Sequence changes at the interface between a nanobody and a *Serpentinicella* phosphoesterase

The target is a phosphoesterase from *Serpentinicella*, and the chain shown may be one domain of it. The binder is a nanobody of 119 residues. All structures and rankings here are computed; none has been measured, and whether any of these designs binds in reality is unknown.

Target sequence: MRIGILGDSHEQVKDIDRCIKKLNNVNIIIHTGDMLKDALYITRKHNIPVIGVRGNCDPYNAGEEEILYTANNYNILICHGHNYGVKSSLKMILHRGKNANAHIIVFGHTHIPYYEQVDSIHLLNPGSLAFPRGFSKKSVAIIEINERISIKHIEV

Starting nanobody sequence: EVQLVESGGGLVQPGGSLRLSCAASGFTFSSYTMSWVRQAPGKGLEWVSYIIADGFYTNYADSVKGRFTISRDNSKNTLYLQMNSLRAEDTASYYCARYSVVDRSFDVWGQGTLVTVSS

A model of the two together, with the target as the first chain:
Amino acid sequence: MRIGILGDSHEQVKDIDRCIKKLNNVNIIIHTGDMLKDALYITRKHNIPVIGVRGNCDPYNAGEEEILYTANNYNILICHGHNYGVKSSLKMILHRGKNANAHIIVFGHTHIPYYEQVDSIHLLNPGSLAFPRGFSKKSVAIIEINERISIKHIEV
Amino acid sequence: EVQLVESGGGLVQPGGSLRLSCAASGFTFSSYTMSWVRQAPGKGLEWVSYIIADGFYTNYADSVKGRFTISRDNSKNTLYLQMNSLRAEDTASYYCARYSVVDRSFDVWGQGTLVTVSS
């Protein structure tokens, strides 16, 4: 199973359309928020299932702030991360994932790509599709779930 | 068991180049952010650069931007630092270190390799 991961796309439809060409053969896309309406755009324009969460720039009544999604018996905690202080520390989001029995935590908000395995949990930020920070590049990520979890970033 | 071993240090003239290597063993190298840290004689530790687990993102201290390049080869469990346009103030012991994102700290260190930039 191939899962496309993107977020912090901020209504930049040209960047979205470009990244879809690079997310070949994904079964589903996870959108980490900012902006959740971009998940709807992907579904309508490209006919790909998208799971999206609300970010800090989204209307407070739009969608869910957090989703626990199970793929091939792996639990994926999906959130934007702003409520867990991810710009300052990853301790809170890691604690939340442990309590949720997550195997993978997917978040955004920082606009900086990140991937690390901590205490058997894969902790992933796809970076920003539209407005990267910290001299990073526009990016998305792919999660492959087969016998094990494989994660990589892709430049857009 | 867990080891980081640096190599490639030495004496070089100002404006010269060196490439440092760090061989990792005893852990899953490809799952960790790695960093270079340096210590000038009689001074404190100075962070130099880091690279995330899959190598996609790198960051540098302002003092070395544009002159140093961090890289990794996960198939060889090796971290690198290419140092160009070296200056006298780059004289230091250079340490390879494993970064703990959760703790915002370095939990495994090499013994260091000395770089001396002198005319």
């Amino acid at each position: 199973m191939r899962i496309g991961i993107l977020g912090d796309s901020h209504e930049q439809v040209k960047d979205i359309d470009r990244c879809i060409k690079k997310l070949n053969n994904v079964n589903i896309i996870i959108h980490t928020g900012d902006m959740l309406k971009d998940a709807l755009y992907i579904t309508r324009k490209h006919n790909i299932p998208v799971i999206g969460v609300r970010g800090n720039c989204d209307p407070y009544n739009a969608g869910e702030e957090e989703i626990l999604y199970t793929a091939n018996n792996y639990n994926i905690l999906i959130c934007h991360g702003h409520n867990y202080g991810v710009k300052s520390s990853l301790k809170m989001i890691l604690h939340r994932g442990k309590n949720a029995n997550a195997h993978i935590i997917v978040f955004g908000h920082t606009h900086i790509p990140y991937y690390e395995q901590v205490d058997s949990i894969h902790l992933l930020n796809p970076g920003s599709l539209a407005f990267p920070r910290g001299f990073s590049k526009k990016s998305v990520a792919i999660i492959e779930i087969n016998e094990r979890i494989s994660i990589k970033h892709i430049e857009v | 068991e867990v080891q980081l071993v640096e190599s490639g240090g030495g004496l070089v003239q100002p404006g010269g180049s060196l490439r440092l290597s760090c061989a990792a063993s005893g852990f899953t190298f490809s799952s960790y952010t790695m960093s270079w840290v340096r210590q000038a004689p009689g001074k404190g530790l100075e962070w130099v650069s880091y690279i995330i687990a899959d190598g996609f993102y790198t960051n540098y201290a302002d003092s070395v931007k544009g002159r140093f390049t961090i890289s990794r080869d996960n198939s060889k469990n090796t971290l690198y630092l290419q140092m160009n346009s070296l200056r006298a103030e780059d004289t230091a012991s250079y340490y390879c270190a494993r970064y703990s994102v959760v703790d915002r700290s370095f939990d495994v260190w090499g013994q260091g390799t000395l770089v001396t930039v002198s005319s």

Both chains are numbered sequentially from their first residue. The nanobody sits against a target surface made of strand residues Y114–V118 and H153–E155, with nearby loops and a helix carrying L90, K91 and L94. In CDR1, S31 pairs backbone to backbone with target Q117. In CDR2, I52 and A53 lie against Y114 and Y115, D54 hydrogen-bonds to H153, F56 covers P113, S139 and H153–E155, and Y57 sits among I112, P113, G134 and S136. In CDR3, V101 meets Y114, V102 meets K91 and V118, and the R104 side chain bonds to the backbone of S88.

Each variant below is compared with the running best, which changes only when a variant ranks above it.

Variant 1 carries S31L + Y57T + V101H, made in the starting design. S31 holds the backbone pairing with Q117, Y57 fills the pocket around P113 and bonds to the G134 backbone, and V101 rests on Y114. The variant ranks worse, and the starting design remains the running best. Its predicted complex is too uncertain to read new contacts from. Threonine is much smaller than tyrosine and would probably fill less of the P113 region, but the three mutations cannot be separated.

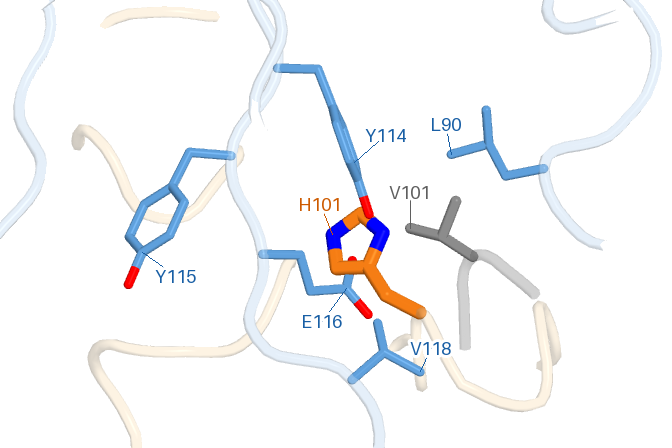
V101H laid onto the earlier design's pose, with the old side chain in gray, the new one in orange and target residues L90, Y114, Y115, E116 and V118 in blue. Only one of the repeated predictions is pictured each time, with dashes for its possible hydrogen bonds; a bond that most other predictions lack is treated as absent in the text.

Variant 2 combines Y57F + V102N + R104Y, again in the starting design. Besides the Y57 contacts already described, it alters V102, which lies against K91 and V118, and R104, whose side chain reaches the S88 backbone. Predicted affinity decreases, so the starting design is kept. No reliable interface is available for the variant. A likely contributor is the polar asparagine, less suited than valine to the greasy side chain of V118, though any of the three could be responsible.

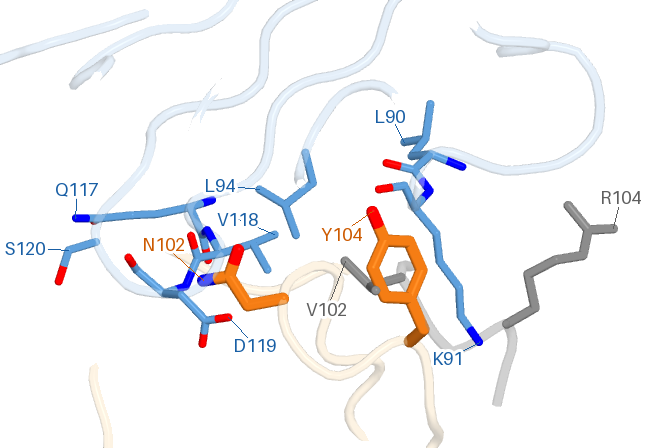
R104Y and V102N laid onto the earlier design's pose, near target residues L90, K91, L94, Q117, V118, D119 and S120.

Variant 3 is the single mutation T33I in CDR1. In the starting design T33 makes only slight contact with target E116. The mutation is computed to be favorable, and this variant becomes the running best. I33 now lies firmly against E116, and A53 gains a backbone-to-backbone hydrogen bond with Y115, while V102 loses its contact with K91. The larger aliphatic side chain probably fills space that threonine leaves open.

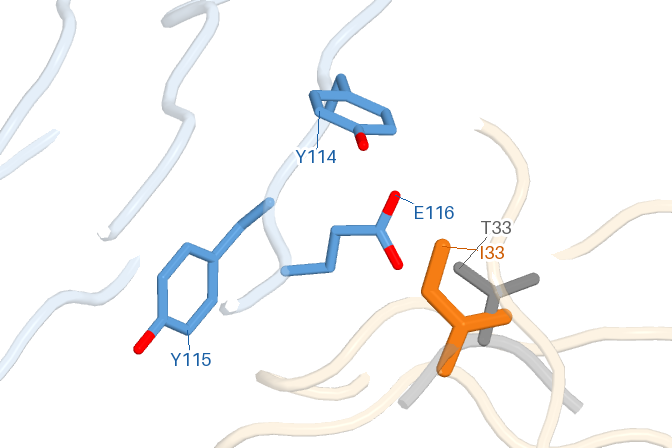
T33I, with target residues Y114, Y115 and E116.

Variant 4 places Y32D in the running best, beside the new I33. Y32 only grazes target Q117, so little direct contact is at stake. The mutation is nevertheless expected to hurt, by a large margin, and the T33I design stays in place. The new contacts cannot be read with confidence. One plausible reason is charge: aspartate brings a negative charge close to the target's acidic E116.

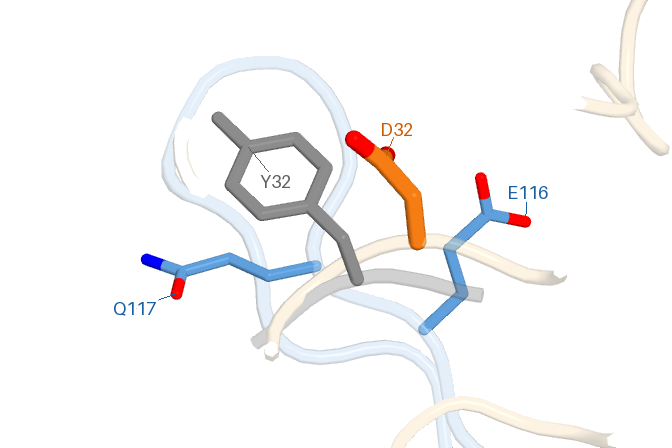
Y32D, with target residues E116 and Q117.

Variant 5 joins Y32F + D54I + Y57F. Y32 has its slight contact with Q117; D54 touches K152 and H153 and hydrogen-bonds to both the backbone and side chain of H153; Y57 covers I112, P113 and S136 and bonds to the G134 backbone. This variant ranks far worse and is not carried forward. The model gives no dependable new interface. Isoleucine cannot replace aspartate's charge or side-chain hydrogen bonds, which may account for part of the loss, but the mutations were not tested apart.

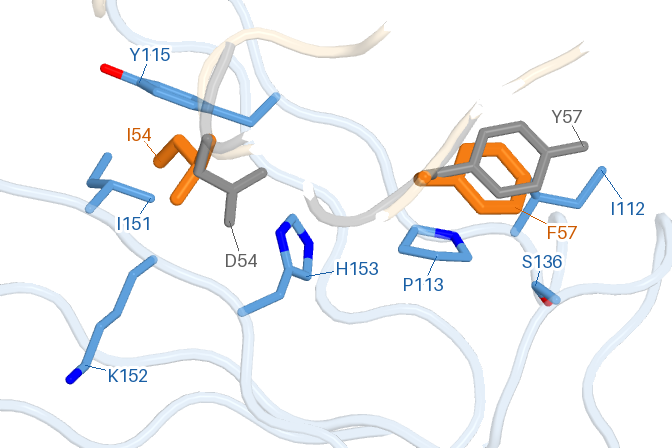
Y57F and D54I laid onto the earlier design's pose, near target residues I112, P113, Y115, S136, I151, K152 and H153.

Variant 6 is S31Y. In the running best, S31 pairs with the Q117 backbone and also hydrogen-bonds to that residue's side chain. Predicted affinity increases by a large margin, and S31Y joins T33I in the running best. Y31 keeps the backbone pairing and adds contact with H122, a hydrogen bond to R148 and a side-chain bond to the I149 backbone; V102 also regains K91. The likely advantage is reach: a large aromatic ring with a hydroxyl touches residues that serine is too short to meet.

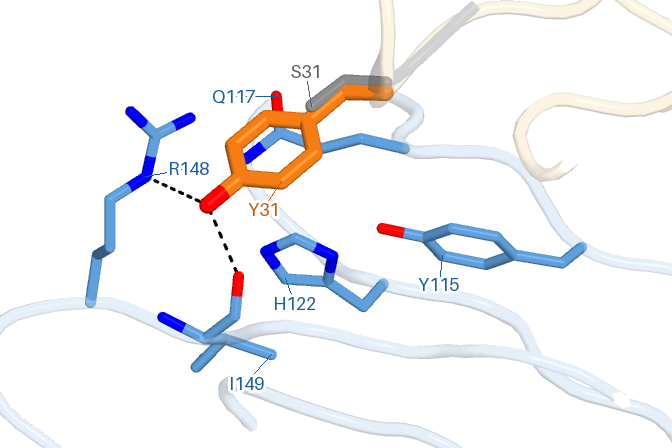
S31Y, with target residues Y115, Q117, H122, R148 and I149.

Variant 7 tests Y57E alone. Y57 touches I112, P113 and S136, and its side chain bonds to the G134 backbone. The mutation is computed to be strongly unfavorable, and Y57 is retained. E57 still meets P113 and S136 but loses I112 and the G134 bond, and V102's backbone bond to E116 disappears as well. A charged, non-aromatic side chain is probably a poor match for the nonpolar surface of I112 and P113.

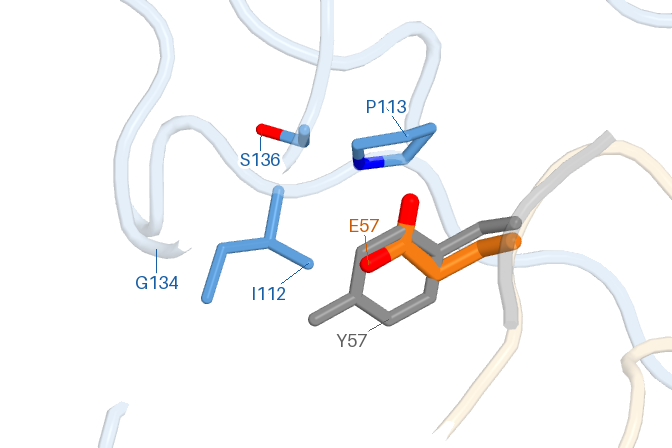
Y57E, with target residues I112, P113, G134 and S136.

Variant 8 carries Y31F + Y57N + Y99I. Y31 spans Q117, H122, R148 and I149; Y57 has the contacts just described; Y99 makes only slight contact with E116. The variant ranks far worse, leaving the running best unchanged. Its interface is not predicted reliably. Phenylalanine lacks the hydroxyl that Y31 uses for hydrogen bonding, and asparagine lacks the ring of Y57, so both could plausibly contribute, but neither can be blamed alone.

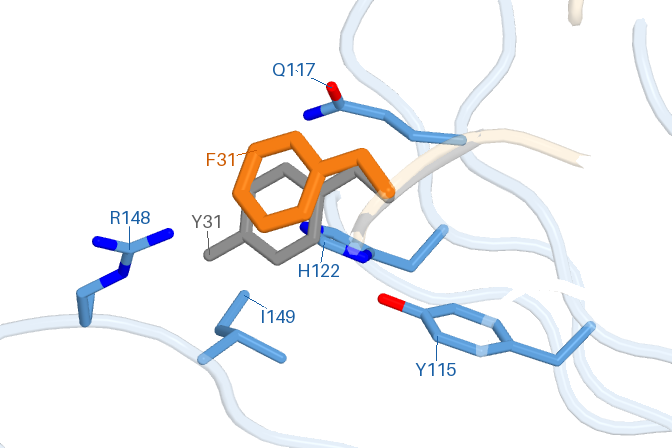
Y31F laid onto the earlier design's pose, near target residues Y115, Q117, H122, R148 and I149.

Variant 9 is S30W, at the edge of CDR1, where S30 only brushes target Y115. Despite that minor role, the mutation is expected to hurt badly, and serine stays. W30 touches Y115 just as lightly, and D54 even gains contact with Y115. The contacts therefore do not explain the size of the drop.

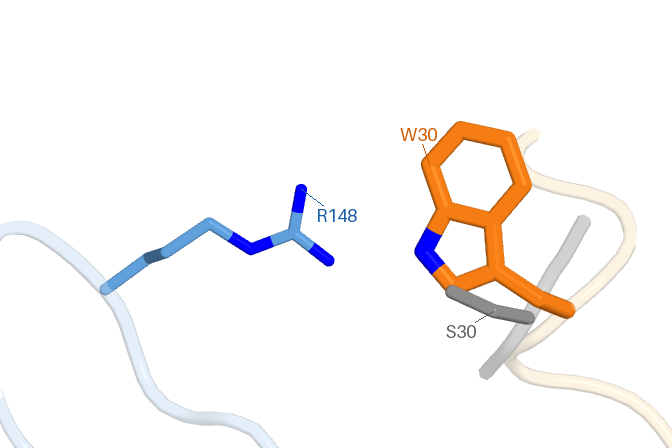
S30W, with target residue R148.

Variant 10 brings together I52A + F56L + S100R. I52 lies against Y114, F56 spans P113, S139, H153, I154 and E155, and S100 hydrogen-bonds to E116. Predicted affinity falls steeply, and none of the three is kept. No trustworthy new contacts emerge. Alanine and leucine both offer less surface than the residues they replace, which may weaken the CDR2 contact, although the share due to S100R is unknown.

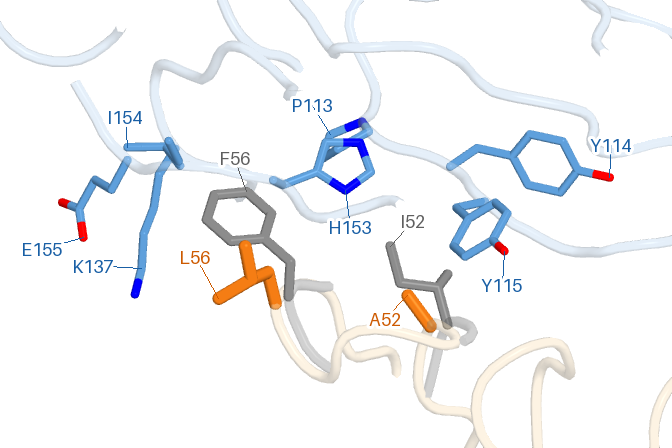
F56L and I52A laid onto the earlier design's pose, near target residues P113, Y114, Y115, K137, H153, I154 and E155.

Variant 11 examines S100Y by itself. S100 contributes a hydrogen bond to target E116. The variant ranks worse, so S100 remains. Y100 turns to D119, which it touches and hydrogen-bonds, and CDR2 gains contacts with P113, Y115 and G134. In exchange, V101 loses both Y114 and its backbone bond to E116, and V102 loses L90. The new tyrosine contacts probably do not repay this disruption of neighboring CDR3 residues.

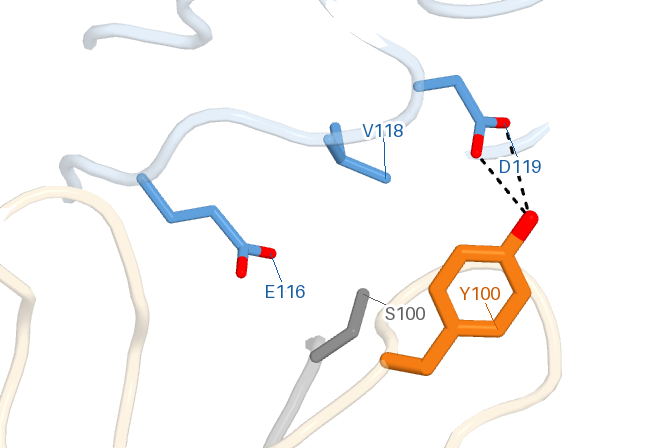
S100Y, with target residues E116, V118 and D119.

Variant 12 combines Y31S + D54N + S100D. It affects Y31's broad contact with Q117, H122, R148 and I149, D54's bonds to H153, and S100's bond to E116. The combination is computed to be highly unfavorable and is set aside. The variant's interface is not resolved with confidence. Serine is too small to span the Y31 site, and D100 would put a negative charge near E116; either could matter, but the test does not separate them.

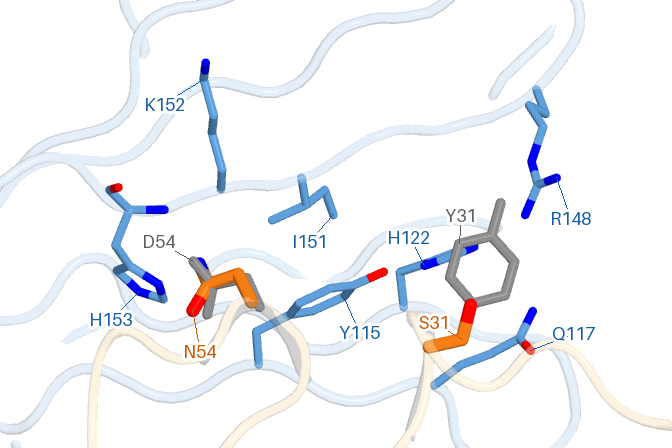
Y31S and D54N laid onto the earlier design's pose, near target residues Y115, Q117, H122, R148, I151, K152 and H153.

Variant 13 returns to position 57 with Y57D, replacing the tyrosine that meets I112, P113 and S136 and bonds to the G134 backbone. It ranks far worse, and Y57 is kept once more. D57 retains only P113; elsewhere, I33 loses Y114 and V102 loses K91. Aspartate is small and charged, so it probably can neither fill this site nor suit its nonpolar part.

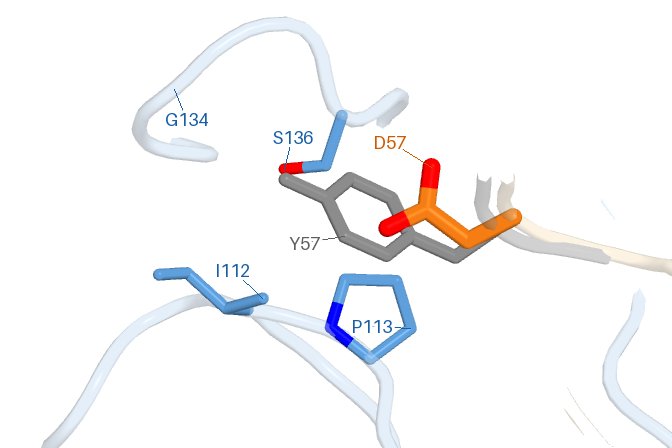
Y57D, with target residues I112, P113, G134 and S136.

Variant 14 makes Y32K + S100F + V101F. Y32 only grazes Q117, S100 bonds to E116, and V101 touches Y114 while its backbone bonds to E116. Together the mutations are expected to help, and all three enter the running best. The K32 side chain bonds to the Q117 backbone, F100 lies on V118, and F101 covers L90 and Y114 while keeping the backbone bond to E116. V102 exchanges K91 for L94. Added aromatic surface against nonpolar residues is a likely reason, but the gain belongs to the trio.

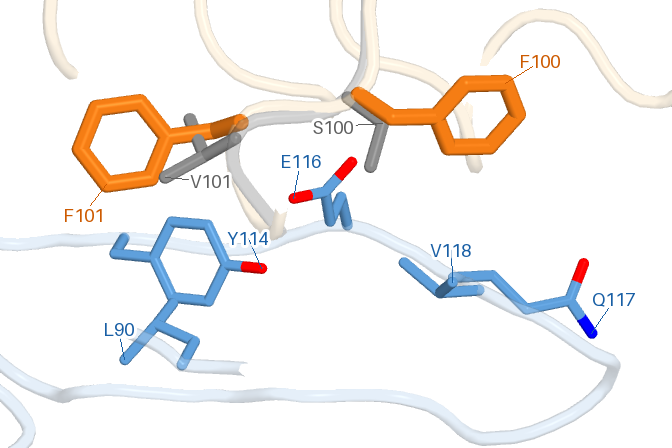
V101F and S100F, with target residues L90, Y114, E116, Q117 and V118.

Variant 15 applies Y31S to this updated design. Y31 pairs with the Q117 backbone, touches Q117, H122 and I149, and bonds through its side chain to the I149 backbone. Predicted affinity decreases, and Y31 stays. S31 preserves the backbone pairing and adds a bond to the Q117 side chain, but H122 and I149 are lost. The shorter side chain probably gives up too much surface.

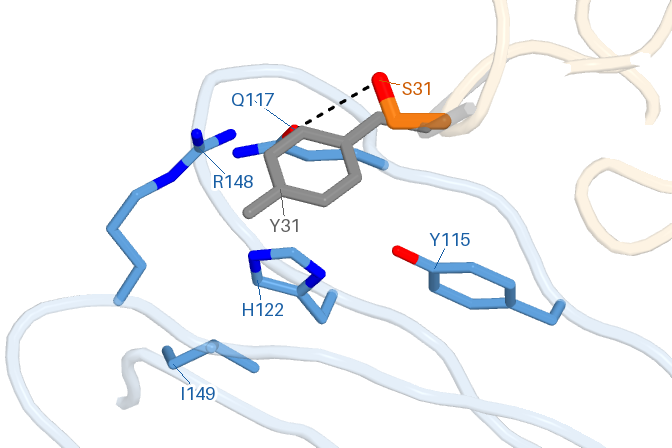
Y31S, with target residues Y115, Q117, H122, R148 and I149.

The overall best is therefore the design from variant 14, carrying S31Y + Y32K + T33I + S100F + V101F. It ranks far better than the starting design, and its predicted interface is confident.

Final nanobody sequence: EVQLVESGGGLVQPGGSLRLSCAASGFTFSYKIMSWVRQAPGKGLEWVSYIIADGFYTNYADSVKGRFTISRDNSKNTLYLQMNSLRAEDTASYYCARYFFVDRSFDVWGQGTLVTVSS

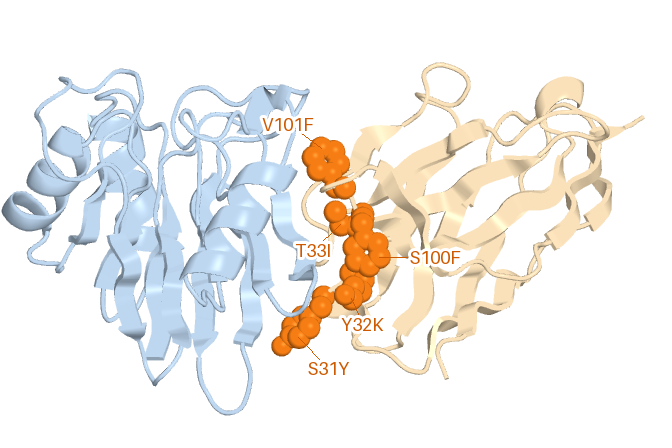
The whole final complex, with the target in pale blue, the binder in pale orange and the side chains that differ from the start as orange spheres.

What the predictions favor on this target is a broad, largely aromatic contact, anchored by a few hydrogen bonds. The clearest evidence is at binder positions 31 and 57. Position 31 favors tyrosine, which reaches H122 and I149 while the backbone pairs with Q117; serine ranks lower in both single comparisons. Position 57 favors tyrosine against I112, P113 and S136, with its bond to the G134 backbone, and acidic replacements are best avoided. Position 33 favors isoleucine over threonine beside E116.

At position 32, aspartate is strongly disfavored, while lysine appears in a favorable trio. Phenylalanine at 100 and 101 is supported only by that same trio, against V118, L90 and Y114. Aromaticity alone is not enough at 100, since tyrosine there ranks worse. Tryptophan at 30 is also to be avoided, for reasons the contacts do not show.

Elsewhere the advice is more tentative. Keeping I52 on Y114, D54 on H153, F56 across P113 and H153–E155, and V102 near L90, L94 and V118 is sensible, but their replacements were tested only in combinations, so the cost of changing any one of them remains open.